Tuning a nanobody against a thioredoxin-like protein from Encephalitozoon cuniculi

A binder that covers both greasy and charged groups faces a chemical problem: it must shield the first from water while repaying the second for the water they lose. The site studied here, on a protein from Encephalitozoon cuniculi that resembles H-type thioredoxin, mixed aromatic and aliphatic side chains with acids and arginines. All structures and changes in binding described below are computational predictions, and none was observed in an experiment.

Target sequence: MPIIVRSCNGMSMDEIKAKVKEAGRPVLLKFSSERCAPCEDLKEKLAQYETDLQVNIFDLCRTRTASYVELWDKFYITAFPTIVLVDEDMNEMQSSEDSAGQAGPYRMSGSNIKKFDELIKRHKHLFE

Starting nanobody sequence: EVQLVESGGGLVQAGGSLRLSCVASGITVSESYLAWYRQPPGNERDWVATIARRTILYADSVKGRFTVSRDNAKNTLYLQMNSLEPEDTATYYCWDELRGIWGQGTLVTVSS

Co-folded model of the target and the binder:
Amino acid sequence: MPIIVRSCNGMSMDEIKAKVKEAGRPVLLKFSSERCAPCEDLKEKLAQYETDLQVNIFDLCRTRTASYVELWDKFYITAFPTIVLVDEDMNEMQSSEDSAGQAGPYRMSGSNIKKFDELIKRHKHLFE
Amino acid sequence: EVQLVESGGGLVQAGGSLRLSCVASGITVSESYLAWYRQPPGNERDWVATIARRTILYADSVKGRFTVSRDNAKNTLYLQMNSLEPEDTATYYCWDELRGIWGQGTLVTVSS
Repeated sequence: MPIIVRSCNGMSMDEIKAKVKEAGRPVLLKFSSERCAPCEDLKEKLAQYETDLQVNIFDLCRTRTASYVELWDKFYITAFPTIVLVDEDMNEMQSSEDSAGQAGPYRMSGSNIKKFDELIKRHKHLFE
Repeated sequence: EVQLVESGGGLVQAGGSLRLSCVASGITVSESYLAWYRQPPGNERDWVATIARRTILYADSVKGRFTVSRDNAKNTLYLQMNSLEPEDTATYYCWDELRGIWGQGTLVTVSS
């Protein structure tokens, strides 16, 4: 089934936090920007990506009127696109006993869909 | 109370370089989220770059050519523009991301 990428355009920080919390499980934050060729490439590839896992992606796209600068600082975002795996409180996932032997990576940059597939499969227990 | 004043714009030949300044008052540059925007003639303002406290991000069109930096002692934000192209012609604005405050702008014209 296709994954669903949810736009956060028009949402306040509090609304974004609430939506992530509602998932009740880890989610992916996708940091992107308009007028960004690799962002568009990844967006097109994600639209064709299919899985039986429950993958929730929140798209935080920089536009003229939307900015996520506080989250860029929090997650040390240095390039677009970047995808970060976070818990329901929006903290980047870290190694734990539940993920023993399958530690990181917990993020990717760029538009390589094979890296995205690896990220999901490495942490597939979190998306079941 | 908060003011952002840009300077350093002018006429430059393609391939040239120019450094813009944004002097801030009423805020501390090192603790602020500041951005550069540009408005080409007859168009909307486009994002150029944002400097946060720990990270700097650039629009794809300027990455590798433009560099943002700060001078905390002078409370000033800089935009170093290299390898300028005619499409970089615009009025450049300093912007406070959280307070929503614009500077007056400084015009950059790049001749072919």

Residues are numbered sequentially along each chain, with no antibody numbering scheme. In the starting model, the nanobody's CDR1 lay against a target helix bearing Val69, Glu70, Trp72 and Asp73. CDR2 reached from that helix to the target loop spanning Tyr76 to Phe80, while CDR3 and the framework formed salt bridges with target arginines. Every substitution was made in the nanobody, and each variant was compared with the running best, initially the starting design.

1. Y33V/T55N changed two binder loops. Tyr33 in CDR1 had packed against the target's Val69, Glu70 and Asp73 and hydrogen-bonded to Asp73. Thr55 in CDR2 had touched target Trp72 and Tyr76 and bonded to the Ile77 backbone. The variant scored far below the starting design, and no reliable complex emerged. Losing the ring's reach or threonine's branched shape could each have been responsible.

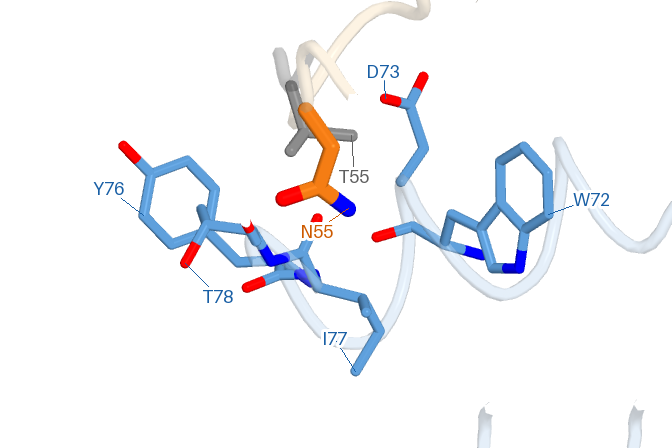
T55N overlaid on the earlier pose near Trp72, Tyr76 and Ile77, with the old side chain gray, the new one orange and target residues blue. Only one of the repeated predictions is pictured each time, with dashes for its possible hydrogen bonds; the discussion ignores those that don't recur across predictions.

2. R54Y/L57F placed two aromatics in CDR2. Arg54 had hydrogen-bonded to target Asp73 and rested against it and Tyr76, while Leu57 had nestled among target Trp72, Ile77, Thr78, Ala79 and Phe80. The modelled interaction became much weaker, with no dependable pose. Crowding around the enclosed leucine position was plausible, though the pair did not isolate it.

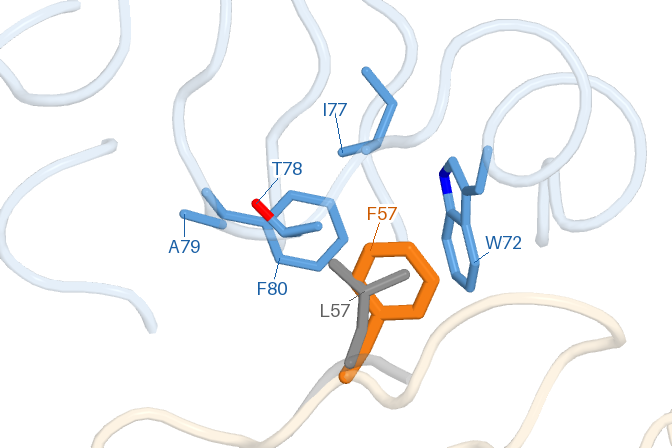
L57F beside target Trp72 and the Ile77 to Phe80 stretch.

3. R54K exchanged the arginine lying against target Asp73 and Tyr76 for another cation. Predicted binding was essentially unchanged, and the starting design stayed. Lysine kept the packing and the hydrogen bond from its own backbone to Asp73, but lost arginine's bond to the target backbone, which therefore seemed dispensable.

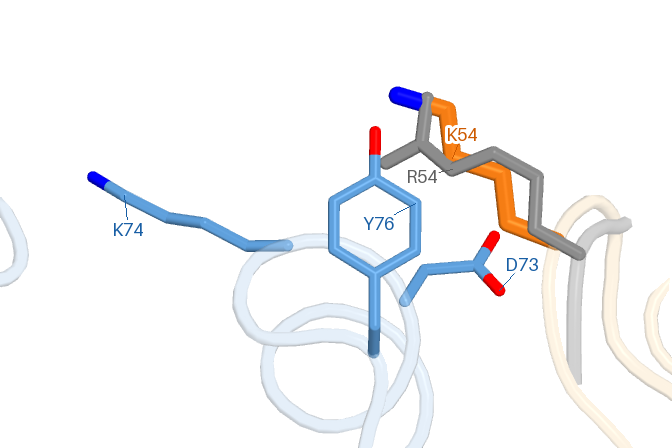
R54K beside target Asp73, Lys74 and Tyr76.

4. L57R put a charge where the binder's leucine had touched target Trp72 and Ile77 through Phe80. It underperformed badly in silico and could not be placed with confidence. A long, charged side chain probably fitted poorly in this largely nonpolar hollow.

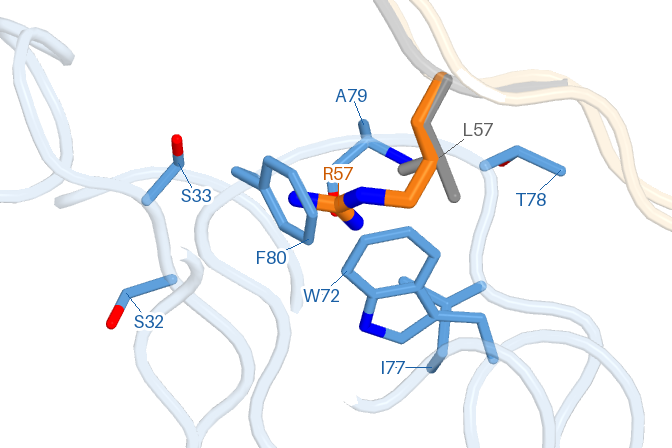
L57R overlaid on the earlier pose among target Trp72, Ile77, Ala79 and Phe80.

5. R53K/R54H replaced neighbouring CDR2 arginines. Both had bonded through their backbones to target Asp73, and Arg54 had also packed on Asp73 and Tyr76. This variant outperformed the starting design in silico and became the running best. The backbone bonds and packing survived, binder Ala52 gained contact with Asp73, and binder Glu97 lost its salt bridge to target Arg62. Smaller side chains may have let the loop settle closer, but neither substitution could be credited alone.

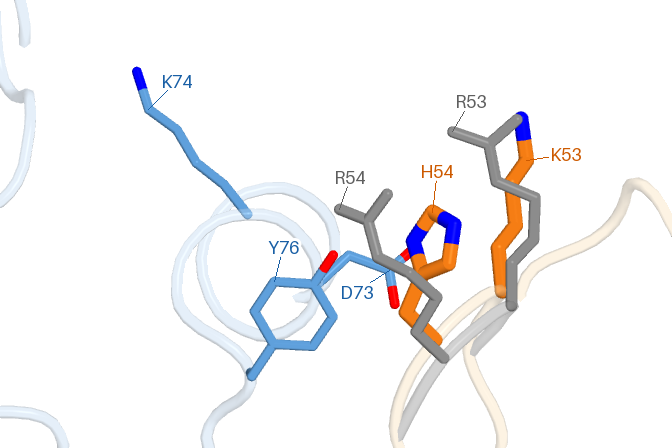
R53K and R54H near target Asp73, Lys74 and Tyr76.

6. L57F, now on its own, replaced the leucine enclosed by target Trp72 and the Ile77 to Phe80 loop. The variant was predicted to bind far more weakly, and its position on the target was uncertain. Since phenylalanine is also hydrophobic, the likely problem was the size and rigidity of its ring.

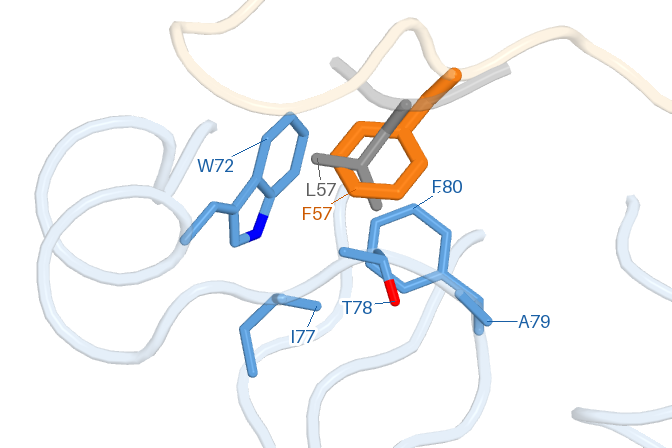
L57F next to target Trp72, Ile77 and Phe80.

7. Y33F/E97Y altered binder Tyr33, which packed on the target helix and bonded to Asp73, and CDR3 residue Glu97, which bonded to target Ser67. The modelled interaction grew stronger, and both substitutions were carried forward. Phe33 kept the packing on Val69, Glu70 and Asp73 without the hydrogen bond, and Tyr97 lay against Ser67 and Val69. Flanking the target's valine with two rings may have helped, as might removing an acid that had lost its salt bridge.

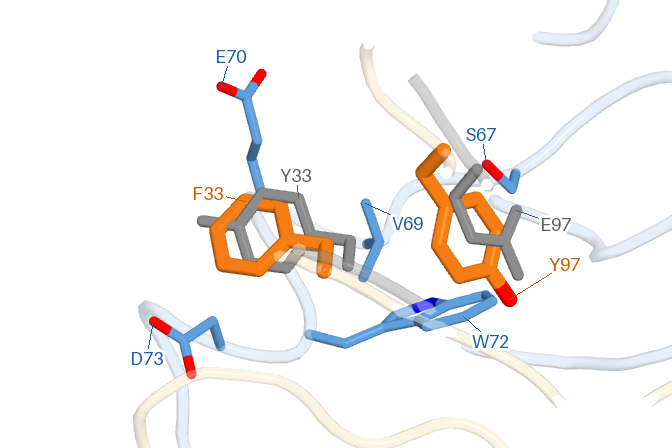
Y33F and E97Y around target Ser67, Val69, Glu70 and Asp73.

8. F33I/T50I introduced two isoleucines. Binder Phe33 had covered target Val69, Glu70 and Asp73, and Thr50 in CDR2 had touched Trp72. The result scored far below the running best. Ile33 reached only Val69, while Ile50 touched Val69 and Trp72. Binder His54 lost a side-chain hydrogen bond to Asp73, and Thr55 left target Tyr76. New contacts elsewhere, including a salt bridge from binder Asp46 to target Arg62, apparently could not offset the poorer fit along the helix.

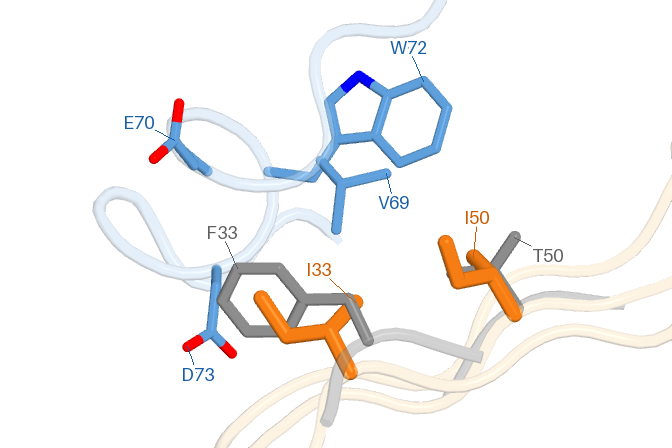
F33I and T50I facing target Val69, Glu70, Trp72 and Asp73.

9. A52T enlarged a CDR2 alanine that had rested against target Asp73. The variant was predicted to bind more tightly and became the running best. Thr52 kept that packing and added a hydrogen bond to Asp73, although binder Thr55 lost touch with target Trp72. A short hydroxyl-bearing side chain probably suited a partly covered carboxylate in need of donors.

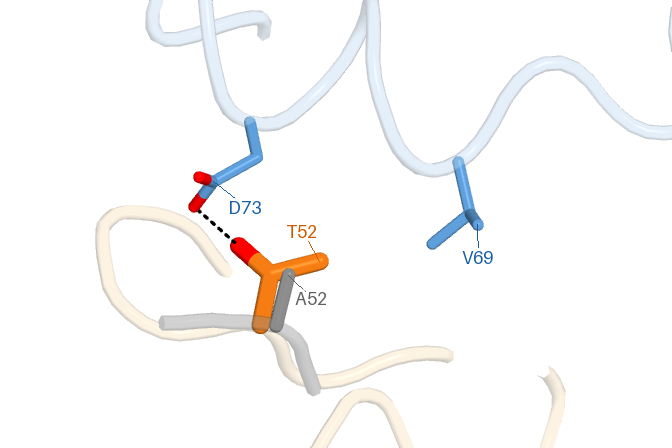
A52T beside target Val69 and Asp73.

10. F33D/Y97N made two binder aromatics small and polar. Phe33 had packed on target Val69, Glu70 and Asp73, and Tyr97 on Ser67 and Val69. Predicted binding weakened sharply, leaving no trustworthy pose. The pair presumably uncovered Val69 and brought a negative charge close to two target acids.

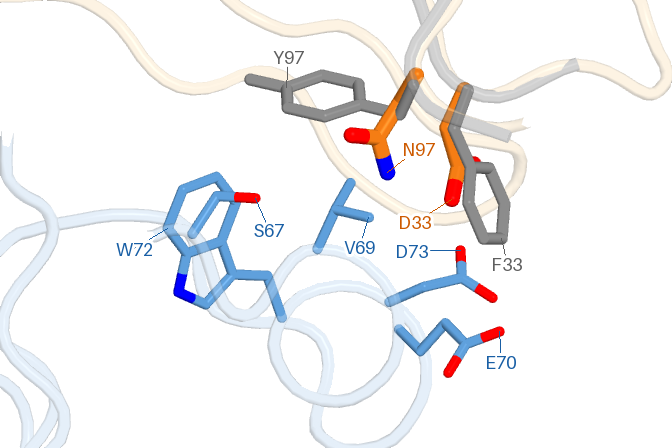
F33D and Y97N overlaid on the earlier pose near target Ser67, Val69, Glu70 and Asp73.

11. K53I/L57Y replaced binder Lys53, whose backbone bonded to target Asp73, and Leu57, seated between target Trp72 and the adjoining loop. In silico it fell far short of the running best, and the complex was not confidently modelled. The earlier L57F result made the ring at 57 the likelier cause, leaving the isoleucine's effect unknown.

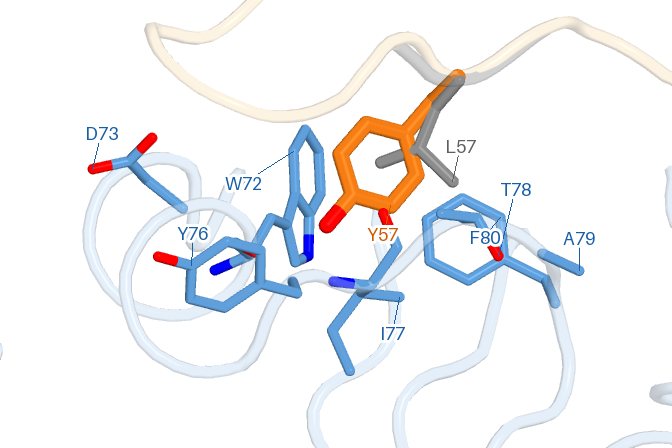
L57Y overlaid on the earlier pose beside target Trp72 and Tyr76 through Phe80.

12. F33V/H54F changed binder Phe33, on the target helix, and His54, which bonded to target Asp73 and packed on Tyr76. The variant scored far lower and yielded no convincing pose. Valine was probably too short to span the helix surface, and phenylalanine could not supply histidine's side-chain hydrogen bond.

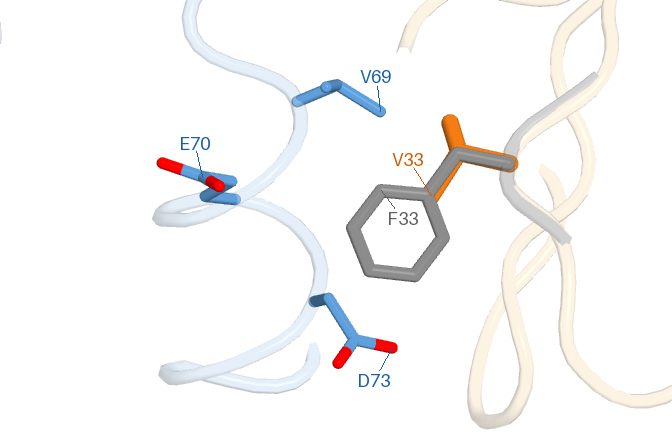
F33V overlaid on the earlier pose facing target Val69, Glu70 and Asp73.

13. L57I swapped the leucine contacting target Trp72 and Ile77 through Phe80 for its isomer. It scored about level with the running best and was not retained. Ile57 kept those contacts except Ala79. In the framework, binder Asp60 traded a bond to the target's Ala37 backbone for packing on Pro38. The hollow seemed to accept either branching pattern at this volume.

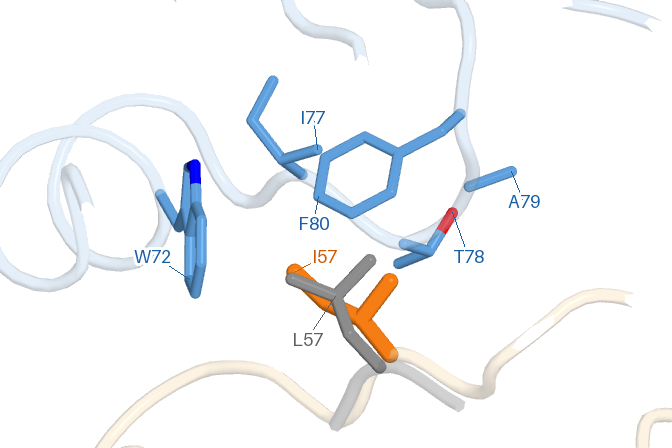
L57I among target Trp72, Ile77, Thr78, Ala79 and Phe80.

14. F33Y/H54R restored two starting residues. Binder Phe33 had packed on target Val69, Glu70 and Asp73, while His54 had bonded to Asp73 and touched Tyr76. The modelled interaction became far weaker. Yet Tyr33 regained its hydrogen bond to Asp73, and Arg54 formed a salt bridge with it, so the contacts did not explain the loss. With binder Thr52 now present, that carboxylate may have become crowded.

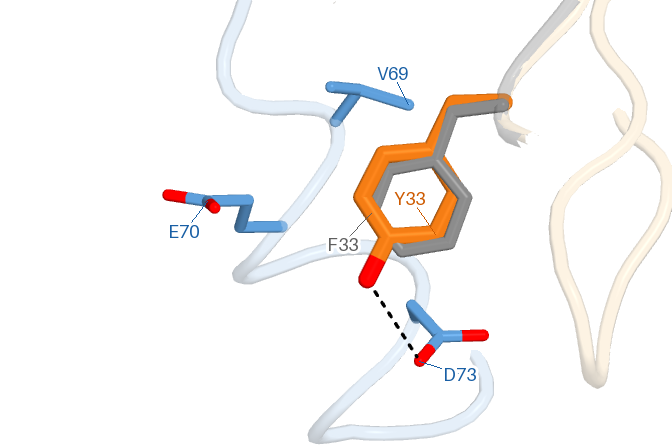
F33Y against target Val69, Glu70 and Asp73.

15. T50Y/Y97F altered binder Thr50, which touched target Trp72, and Tyr97, which covered target Ser67 and Val69. This pair underperformed by a wide margin in silico. Tyr50 kept contact with Trp72 and bonded to target Arg62, Phe97 touched only Val69, and binder Asp60 lost its bond to target Ala37. The bulk at 50 may have shifted the binder, although the missing hydroxyl at 97 could also have mattered.

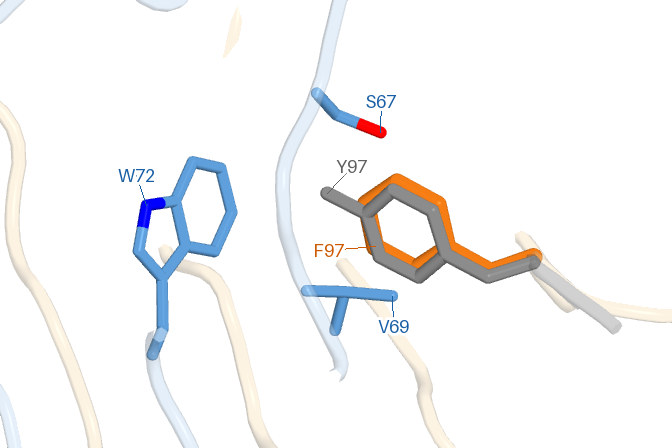
Y97F near target Ser67, Val69 and Trp72.

16. T55D placed an acid where binder Thr55 had packed on target Tyr76 and Ile77 and bonded to the Ile77 backbone. It was predicted to bind much more weakly, with no reliable placement. A carboxylate was probably costly to bury against these nonpolar side chains.

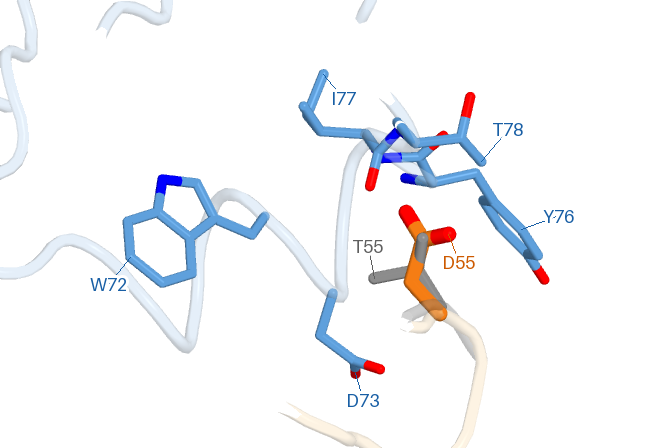
T55D overlaid on the earlier pose near target Tyr76, Ile77 and Thr78.

17. I56F/L57R replaced adjacent CDR2 residues. Ile56 had only grazed target Ile77 and Thr78, whereas Leu57 had filled the hollow beside Trp72. The variant scored far below the running best, and its pose was uncertain. L57R alone had already been very unfavorable, so little could be learned about position 56.

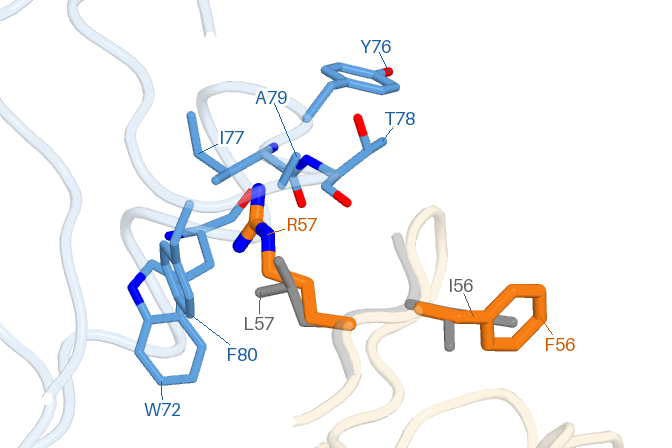
I56F and L57R overlaid on the earlier pose by target Trp72 and Tyr76 through Phe80.

18. T55V exchanged a hydroxyl for a methyl on the binder threonine that touched target Tyr76 and bonded to the Ile77 backbone. Predicted binding held roughly steady, and the running best stood. Val55 lost the bond but packed on Tyr76, Ile77 and Thr78, suggesting that a compact, uncharged shape mattered more than the hydroxyl.

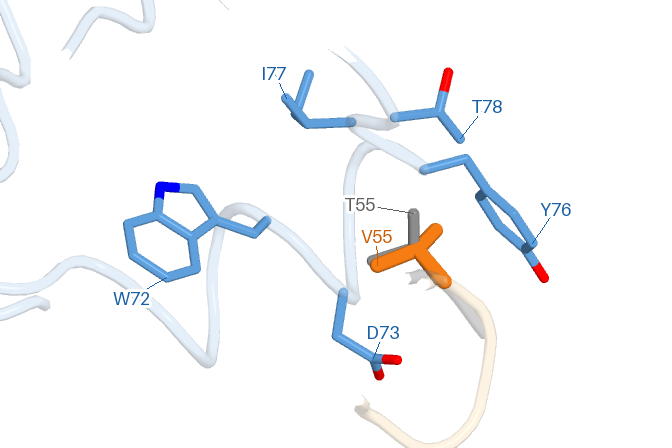
T55V beside target Tyr76, Ile77 and Thr78.

19. L57F/Y97W enlarged binder Leu57, enclosed by target Trp72 and the adjoining loop, and Tyr97, lying on target Ser67 and Val69. The modelled interaction weakened greatly, and no credible complex resulted. L57F could have accounted for this by itself, so tryptophan at 97 remained unjudged.

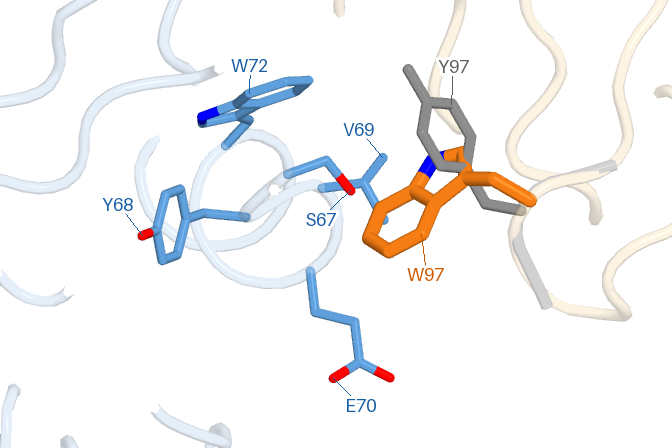
Y97W overlaid on the earlier pose near target Ser67, Tyr68 and Val69.

The best design overall was variant 9, carrying Y33F/A52T/R53K/R54H/E97Y. It had a confidently modelled interface and was predicted to bind far more tightly than the starting nanobody.

Final sequence: EVQLVESGGGLVQAGGSLRLSCVASGITVSESFLAWYRQPPGNERDWVATITKHTILYADSVKGRFTVSRDNAKNTLYLQMNSLEPEDTATYYCWDYLRGIWGQGTLVTVSS

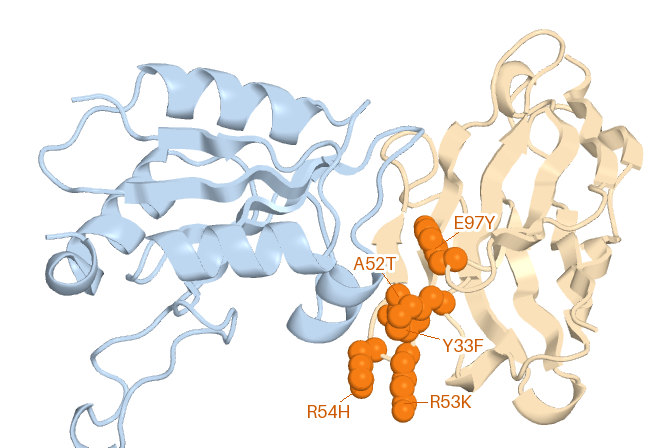
The final complex, with the target pale blue, the binder pale orange and side chains that differ from the start shown as orange spheres.

For this target, the predictions favored a medium-sized aliphatic residue, leucine or isoleucine, at binder position 57, in the hollow between target Trp72 and Phe80. They favored compact, uncharged threonine or valine at 55. Around target Asp73, they favored threonine at 52 as a short hydrogen-bond donor, with backbone bonds from Lys53 and His54. Over target Val69, the preferred pair was binder Phe33 and Tyr97. The final model also kept binder Thr50 against target Trp72, framework Trp47 against target Arg62 and Phe80, and salt bridges from binder Glu44 and Asp46 to target Arg64 and Arg35.

The clearest things to avoid were a ring or a positive charge at 57 and an acid at 55. Shrinking position 33, enlarging 50, and restoring tyrosine at 33 with arginine at 54 were also disfavored, though only as parts of paired substitutions. Extra hydrogen bonds and salt bridges did not reliably strengthen predicted binding, and side chains sized to fit their surroundings appeared to matter more.